Interviewer: What is the target?

Designer: A gene transfer agent family protein from Paracoccaceae.

Interviewer: The target sequence is MAHGDIAITLAGRGYALRPTFGAAREIERRTDFALAELCQVHRAGRLKYEEAATIIWAGAEAAGERFNVDDVAEAVFMVRITDPALREAIGLFLLALLWSPETARKKWLEETGAADPTG

The starting minibinder is SLASTNPRFATVEGALERVDELIDKARRSAEEGADPEETYLDLLFDVELVGFLVFFQAGPDASIEFDRRAEARLRAL

Predicted complex (target, then binder):
Amino acid sequence: MAHGDIAITLAGRGYALRPTFGAAREIERRTDFALAELCQVHRAGRLKYEEAATIIWAGAEAAGERFNVDDVAEAVFMVRITDPALREAIGLFLLALLWSPETARKKWLEETGAADPTG
Amino acid sequence: SLASTNPRFATVEGALERVDELIDKARRSAEEGADPEETYLDLLFDVELVGFLVFFQAGPDASIEFDRRAEARLRAL
Repeated sequence: MAHGDIAITLAGRGYALRPTFGAAREIERRTDFALAELCQVHRAGRLKYEEAATIIWAGAEAAGERFNVDDVAEAVFMVRITDPALREAIGLFLLALLWSPETARKKWLEETGAADPTG
Repeated sequence: SLASTNPRFATVEGALERVDELIDKARRSAEEGADPEETYLDLLFDVELVGFLVFFQAGPDASIEFDRRAEARLRAL
């Protein structure tokens, strides 16, 4: 996770989500939502499976992984959209995309007192 | 997991106390000469992060309530 990647395991498969502009652009293009809108949708419990899959897929593609987005969607379905680890990973990734990764990491540590989430 | 975070975010009231602290921090930064626009944008990010912490710990209904009440605080600035 040398680039501040967010890690998540879905249905037994590991994904590294790299917060790059390319990922942000692809997510906005495919979902037709601004990242700030996706944050609001997600925190309202209204994020759709296809949107979650797109977010995970785009992050993994940015990290150099080659996944079929439909396979990612199946993995999201298997753990359910309400899965706490999935909620957290998507939220942290969206925050990293919306703000600089360094700023997001710094503020996360300030609020949580926890270890670096990129661990 | 990072889920073992400060339990103050398990309630909307605890999270709003943090928002009040963050507003005070932003005001002090501006008084010390920080750029006002940059300070306000930084505050918005801080509040968004708190909203996510509420969402992770207390779910979407609490997150929605938090957003409404946090927005009211920010508009009062």

Where is the site?

Designer: On a mostly helical surface, where the target's Leu95, Trp99 and Trp108 lie among charged residues such as Arg43, Lys107 and Glu111. All structures and binding changes here are computed, not measured.

Interviewer: Each round edits the binder's baseline, the best design so far. What is expected from glutamate 31 to alanine?

Designer: Glu31 has no lasting target contact. Binding is likely comparable, and alanine makes no contact either. The baseline stays.

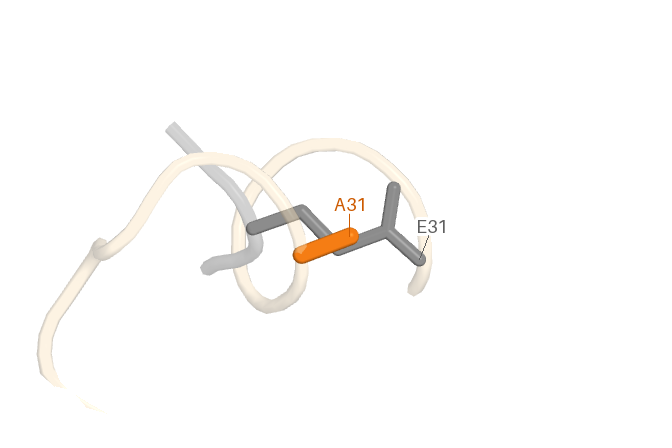
Glutamate 31 to alanine, old side chain gray and new orange, with no target residue (blue in these close-ups) near enough to draw. These views use one predicted model apiece and draw its polar contacts as dashes; the discussion ignores those that don't recur across predictions.

Interviewer: True or false: aspartate 61 to glutamate weakens binding.

Designer: Asp61 is also off the interface. False; predicted binding barely shifts. The longer acid still finds no partner.

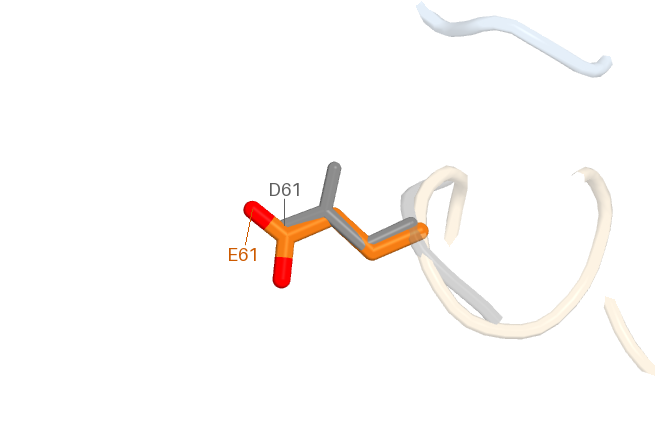
Aspartate 61 to glutamate, with no target residue nearby.

Interviewer: Do aspartate 46 to serine and phenylalanine 66 to tyrosine weaken it?

Designer: Asp46 forms a salt bridge with the target's Lys107; Phe66 has no steady contact. No, predicted binding strengthens, giving a new baseline. Ser46 hydrogen-bonds to Lys107, Tyr66 grazes Arg43, and the binder's Glu48 and Leu53 reach Trp99 and Thr112. Closer seating may help, but neither edit alone can be credited.

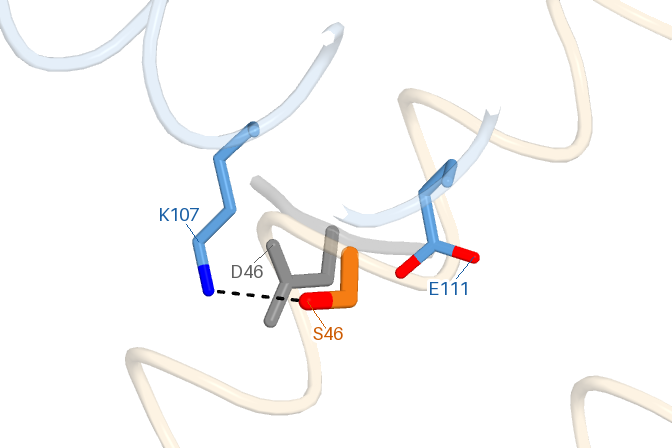
Aspartate 46 to serine, beside target Lys107 and Glu111.

Interviewer: Are leucine 2 to valine and leucine 49 to glutamate tolerated?

Designer: Leu2 brushes the target's Glu88; Leu49 lies against Trp99, Lys107, Trp108 and Glu111. No, predicted affinity falls. Val2 gains contacts, but Glu49 loses Trp99 and brings negative charge near Glu111, which may outweigh its hydrogen bond to Trp108's backbone.

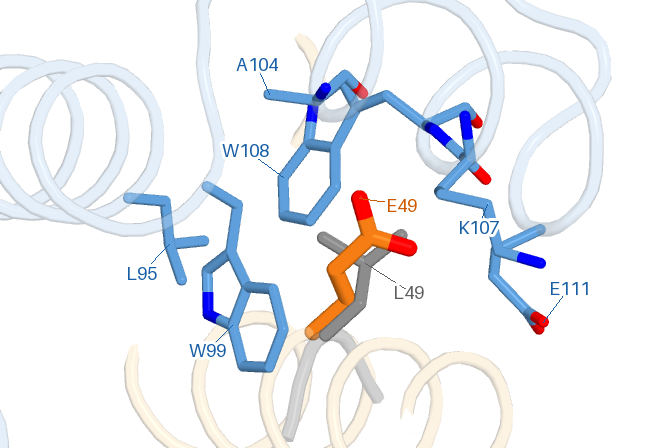
Leucine 49 to glutamate, among target Trp99, Lys107, Trp108 and Glu111.

Interviewer: Does serine 63 to glutamine tighten the grip?

Designer: Ser63 hydrogen-bonds to the target's Arg43, including its backbone. Seemingly not; the modelled grip loosens greatly. No reliable bound arrangement emerges, so I can only suspect that glutamine is too long.

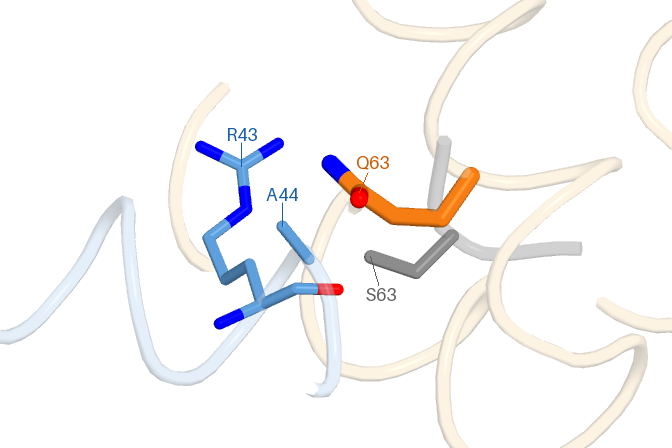
Serine 63 to glutamine, beside target Arg43 and Ala44.

Interviewer: What about lysine 25 to arginine, glutamate 31 to alanine and isoleucine 64 to valine?

Designer: Only Ile64 has a steady contact, the target's Ala44. Binding likely improves, and all three enter the baseline. Val64 keeps that contact, and Arg25 bridges to Glu110, despite Lys107's positive charge nearby. Ala31 alone was neutral, which points to the other edits without separating them.

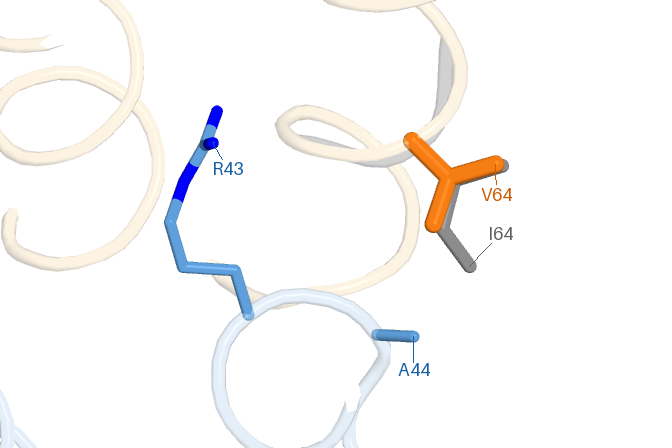
Isoleucine 64 to valine, beside target Arg43 and Ala44.

Interviewer: True or false: threonine 39 to valine weakens binding.

Designer: Thr39 doesn't engage the target. False; computed binding hardly moves. Valine stays clear too, and the baseline stands.

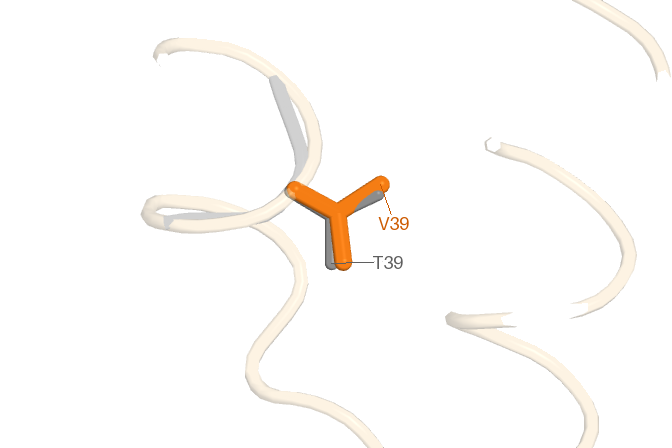
Threonine 39 to valine, with no target residue nearby.

Interviewer: Does arginine 25 to glutamate make a weaker binder?

Designer: Arg25 pairs with the target's Glu110. Yes, far weaker in prediction. The bridge goes, and the binder's Leu49 leaves Trp99. An acid is probably unwelcome beside Glu110.

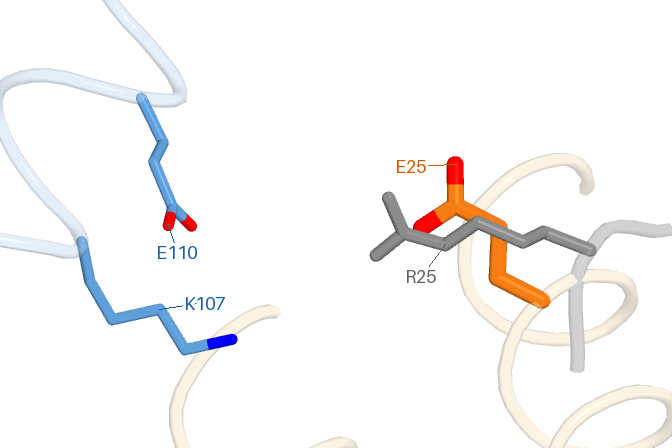
Arginine 25 to glutamate, near target Lys107 and Glu110.

Interviewer: Are arginine 18 to tyrosine and serine 63 to alanine tolerated?

Designer: Arg18 bridges to the target's Glu111, and Ser63 bonds to Arg43. No, predicted affinity drops. Tyr18 offers only an uncharged hydrogen bond, Ala63 touches Arg43 without bonding, and the binder's Arg25 loses Glu110. Either edit could be responsible.

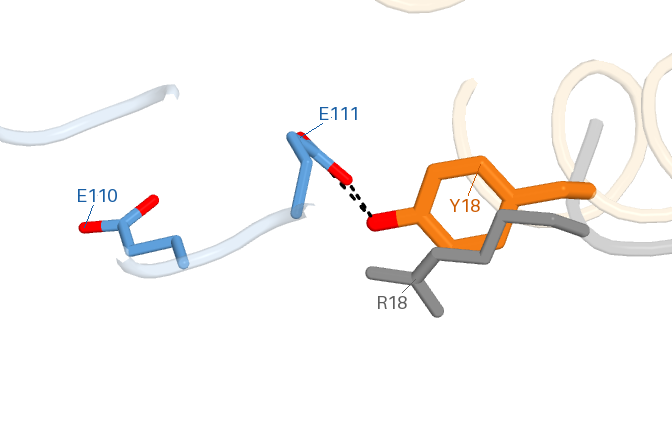
Arginine 18 to tyrosine, beside target Glu110 and Glu111.

Interviewer: Does serine 63 to proline hold on more tightly?

Designer: That again replaces the hydroxyl bonded to the target's Arg43. Seemingly not; the predicted hold is far looser. Proline touches Arg43 without hydrogen-bonding, the binder's Gly51 loses its backbone bond there, and proline may strain the helix. Across these variants, a small hydrogen-bonding side chain seems to fit best.

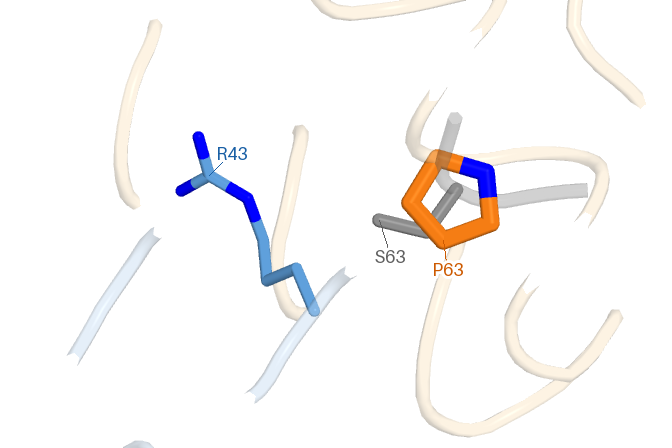
Serine 63 to proline, beside target Arg43.

Interviewer: What is expected from phenylalanine 9 to serine with proline 60 to threonine?

Designer: Phe9 skims the target's Glu111; Pro60 rests on Ala44, Gly45 and Arg87. Binding is likely much impaired. Ser9 makes no contact, and Thr60 loses Arg87. Proline's rigidity or phenylalanine's bulk may also support the binder's shape.

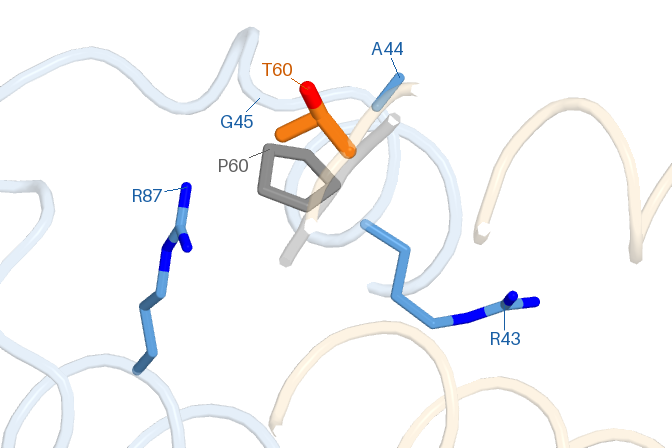
Proline 60 to threonine, near target Arg43, Ala44, Gly45 and Arg87.

Interviewer: True or false: leucine 49 to isoleucine weakens binding.

Designer: Leu49 spans the target's Trp99, Lys107, Trp108 and Glu111. True, it is predicted weaker. Isoleucine misses Trp99, as glutamate did, and the binder's Phe56 slips off Gly91 and Leu92. Shape seems to matter as well as hydrophobicity.

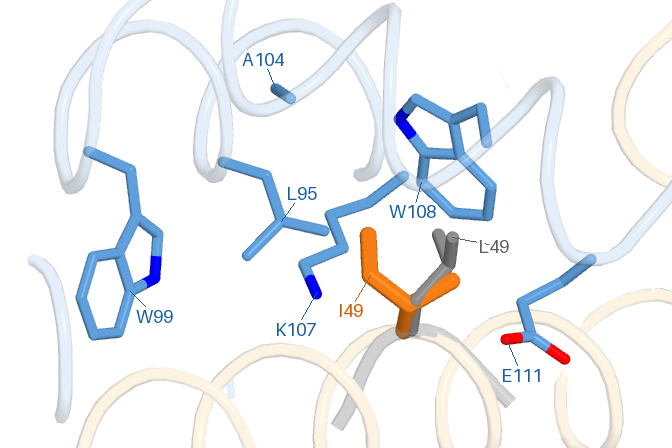
Leucine 49 to isoleucine, among target Trp99, Lys107, Trp108 and Glu111.

Interviewer: Do phenylalanine 9 to histidine and leucine 22 to tyrosine weaken it?

Designer: Both old residues just reach the target's Glu111. Yes, predicted binding is far weaker. Yet both new ones hydrogen-bond to Glu111, so the contacts don't explain the loss.

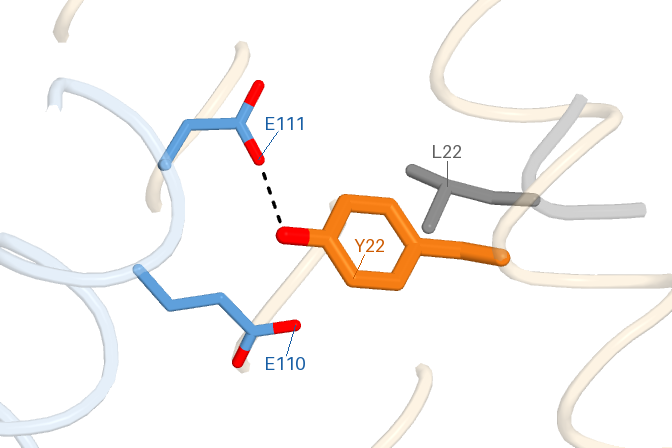
Leucine 22 to tyrosine, beside target Glu110 and Glu111.

Interviewer: Are threonine 5 to serine, threonine 39 to valine and aspartate 61 to glutamate tolerated?

Designer: Only Thr5 meets the target, lightly, at Thr112. Yes, with predicted affinity about unchanged. No replacement makes steady contact, so that touch seems dispensable. The baseline stays.

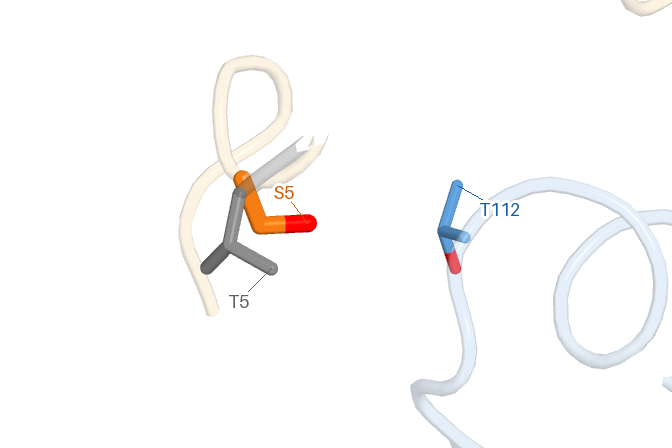
Threonine 5 to serine, near target Thr112.

Interviewer: Does glutamine 57 to asparagine tighten the grip?

Designer: Gln57 has no steady target partner. Seemingly yes, by prediction, and this becomes the baseline. Asn57 has no partner either, but the binder's Leu2, Ala3 and Ser4 gain contacts with Pro84, Pro117 and Glu88, respectively. The shorter side chain may let that terminal loop settle.

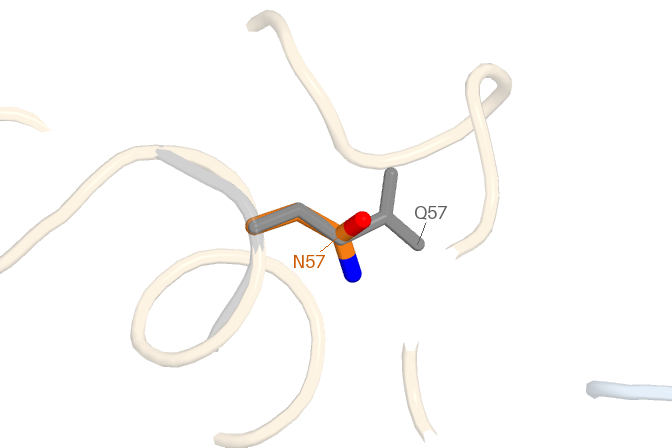
Glutamine 57 to asparagine, with no target residue nearby.

Interviewer: What is expected from phenylalanine 45 to alanine?

Designer: Phe45 nestles against the target's Trp99, Thr103 and Lys107. Binding is likely much impaired. Alanine keeps only Trp99, probably leaving a gap, and the binder's terminal loop loses some contacts.

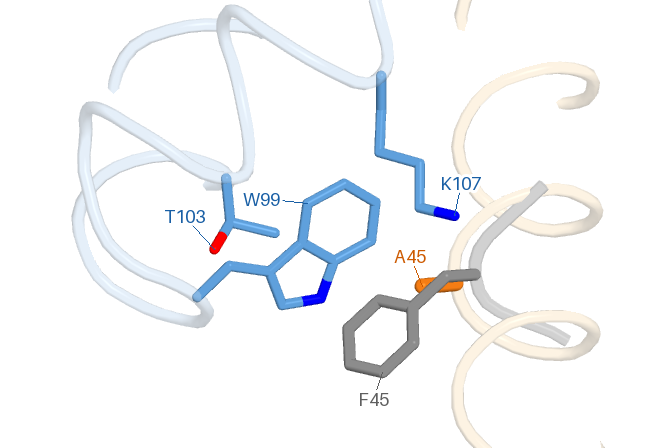
Phenylalanine 45 to alanine, beside target Trp99, Thr103 and Lys107.

Interviewer: True or false: phenylalanine 9 to tyrosine, phenylalanine 55 to lysine and phenylalanine 56 to glutamate together weaken binding.

Designer: Phe9 grazes the target's Glu111, Phe55 covers His42, Arg43 and Arg87, and Phe56 covers Arg87, Glu88, Gly91 and Leu92. True, predicted binding is far weaker. The binder shifts position. Tyr9 hydrogen-bonds to Glu111, but Lys55 sits near Arg87 and Glu56 near Glu88. Trading aromatic packing for like charges is a plausible cause.

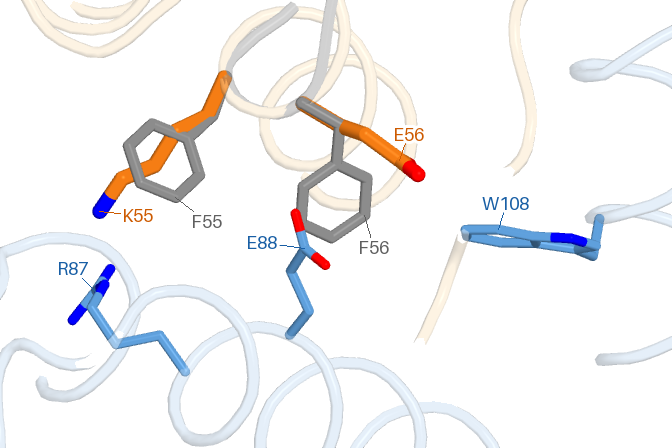
Phenylalanine 56 to glutamate and phenylalanine 55 to lysine, near target Arg87, Glu88 and Trp108, with the old binder overlaid on the new pose.

Interviewer: Which design is best overall?

Designer: The baseline carrying Arg25, Ala31, Ser46, Asn57, Val64 and Tyr66, predicted to bind far better than the start. Its sequence is SLASTNPRFATVEGALERVDELIDRARRSAAEGADPEETYLDLLFSVELVGFLVFFNAGPDASVEYDRRAEARLRAL

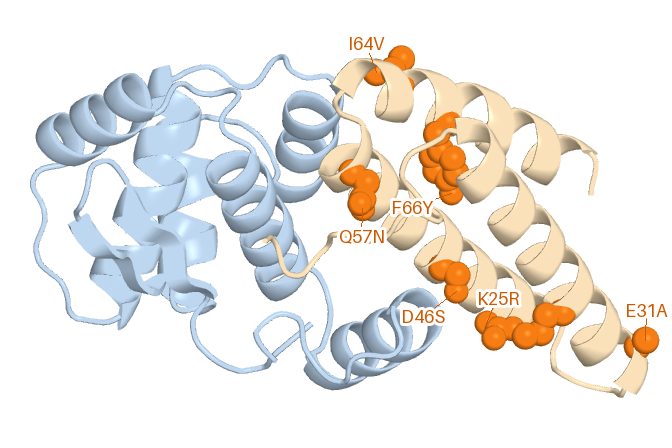
The final complex, target pale blue and binder pale orange, with changed side chains as orange spheres.

Interviewer: What does this target want from a binder?

Designer: The predictions favor a hydrophobic face on the binder's second helix: a large ring at 45 and leucine at 49 against the target's Trp99 and Lys107, and phenylalanines at 55 and 56 around Arg87. The binder's Phe52 and Leu53 complete that face, though neither was varied.

Around it, they favor Ser63 bonding to the target's Arg43, which the binder's Glu48 and Asp67 also hold, and arginines at 25 and, less certainly, 18 facing Glu110 and Glu111. Asparagine at 57 seems to help indirectly, while positions 31, 39 and 61 tolerated the edits tried.

They argue against shrinking Phe45, reshaping Leu49, replacing Ser63 or placing like charges together. Keeping Phe9 and Pro60 looks prudent, although they were only changed alongside other residues, and extra hydrogen bonds to the target's Glu111 are no guarantee of a predicted gain.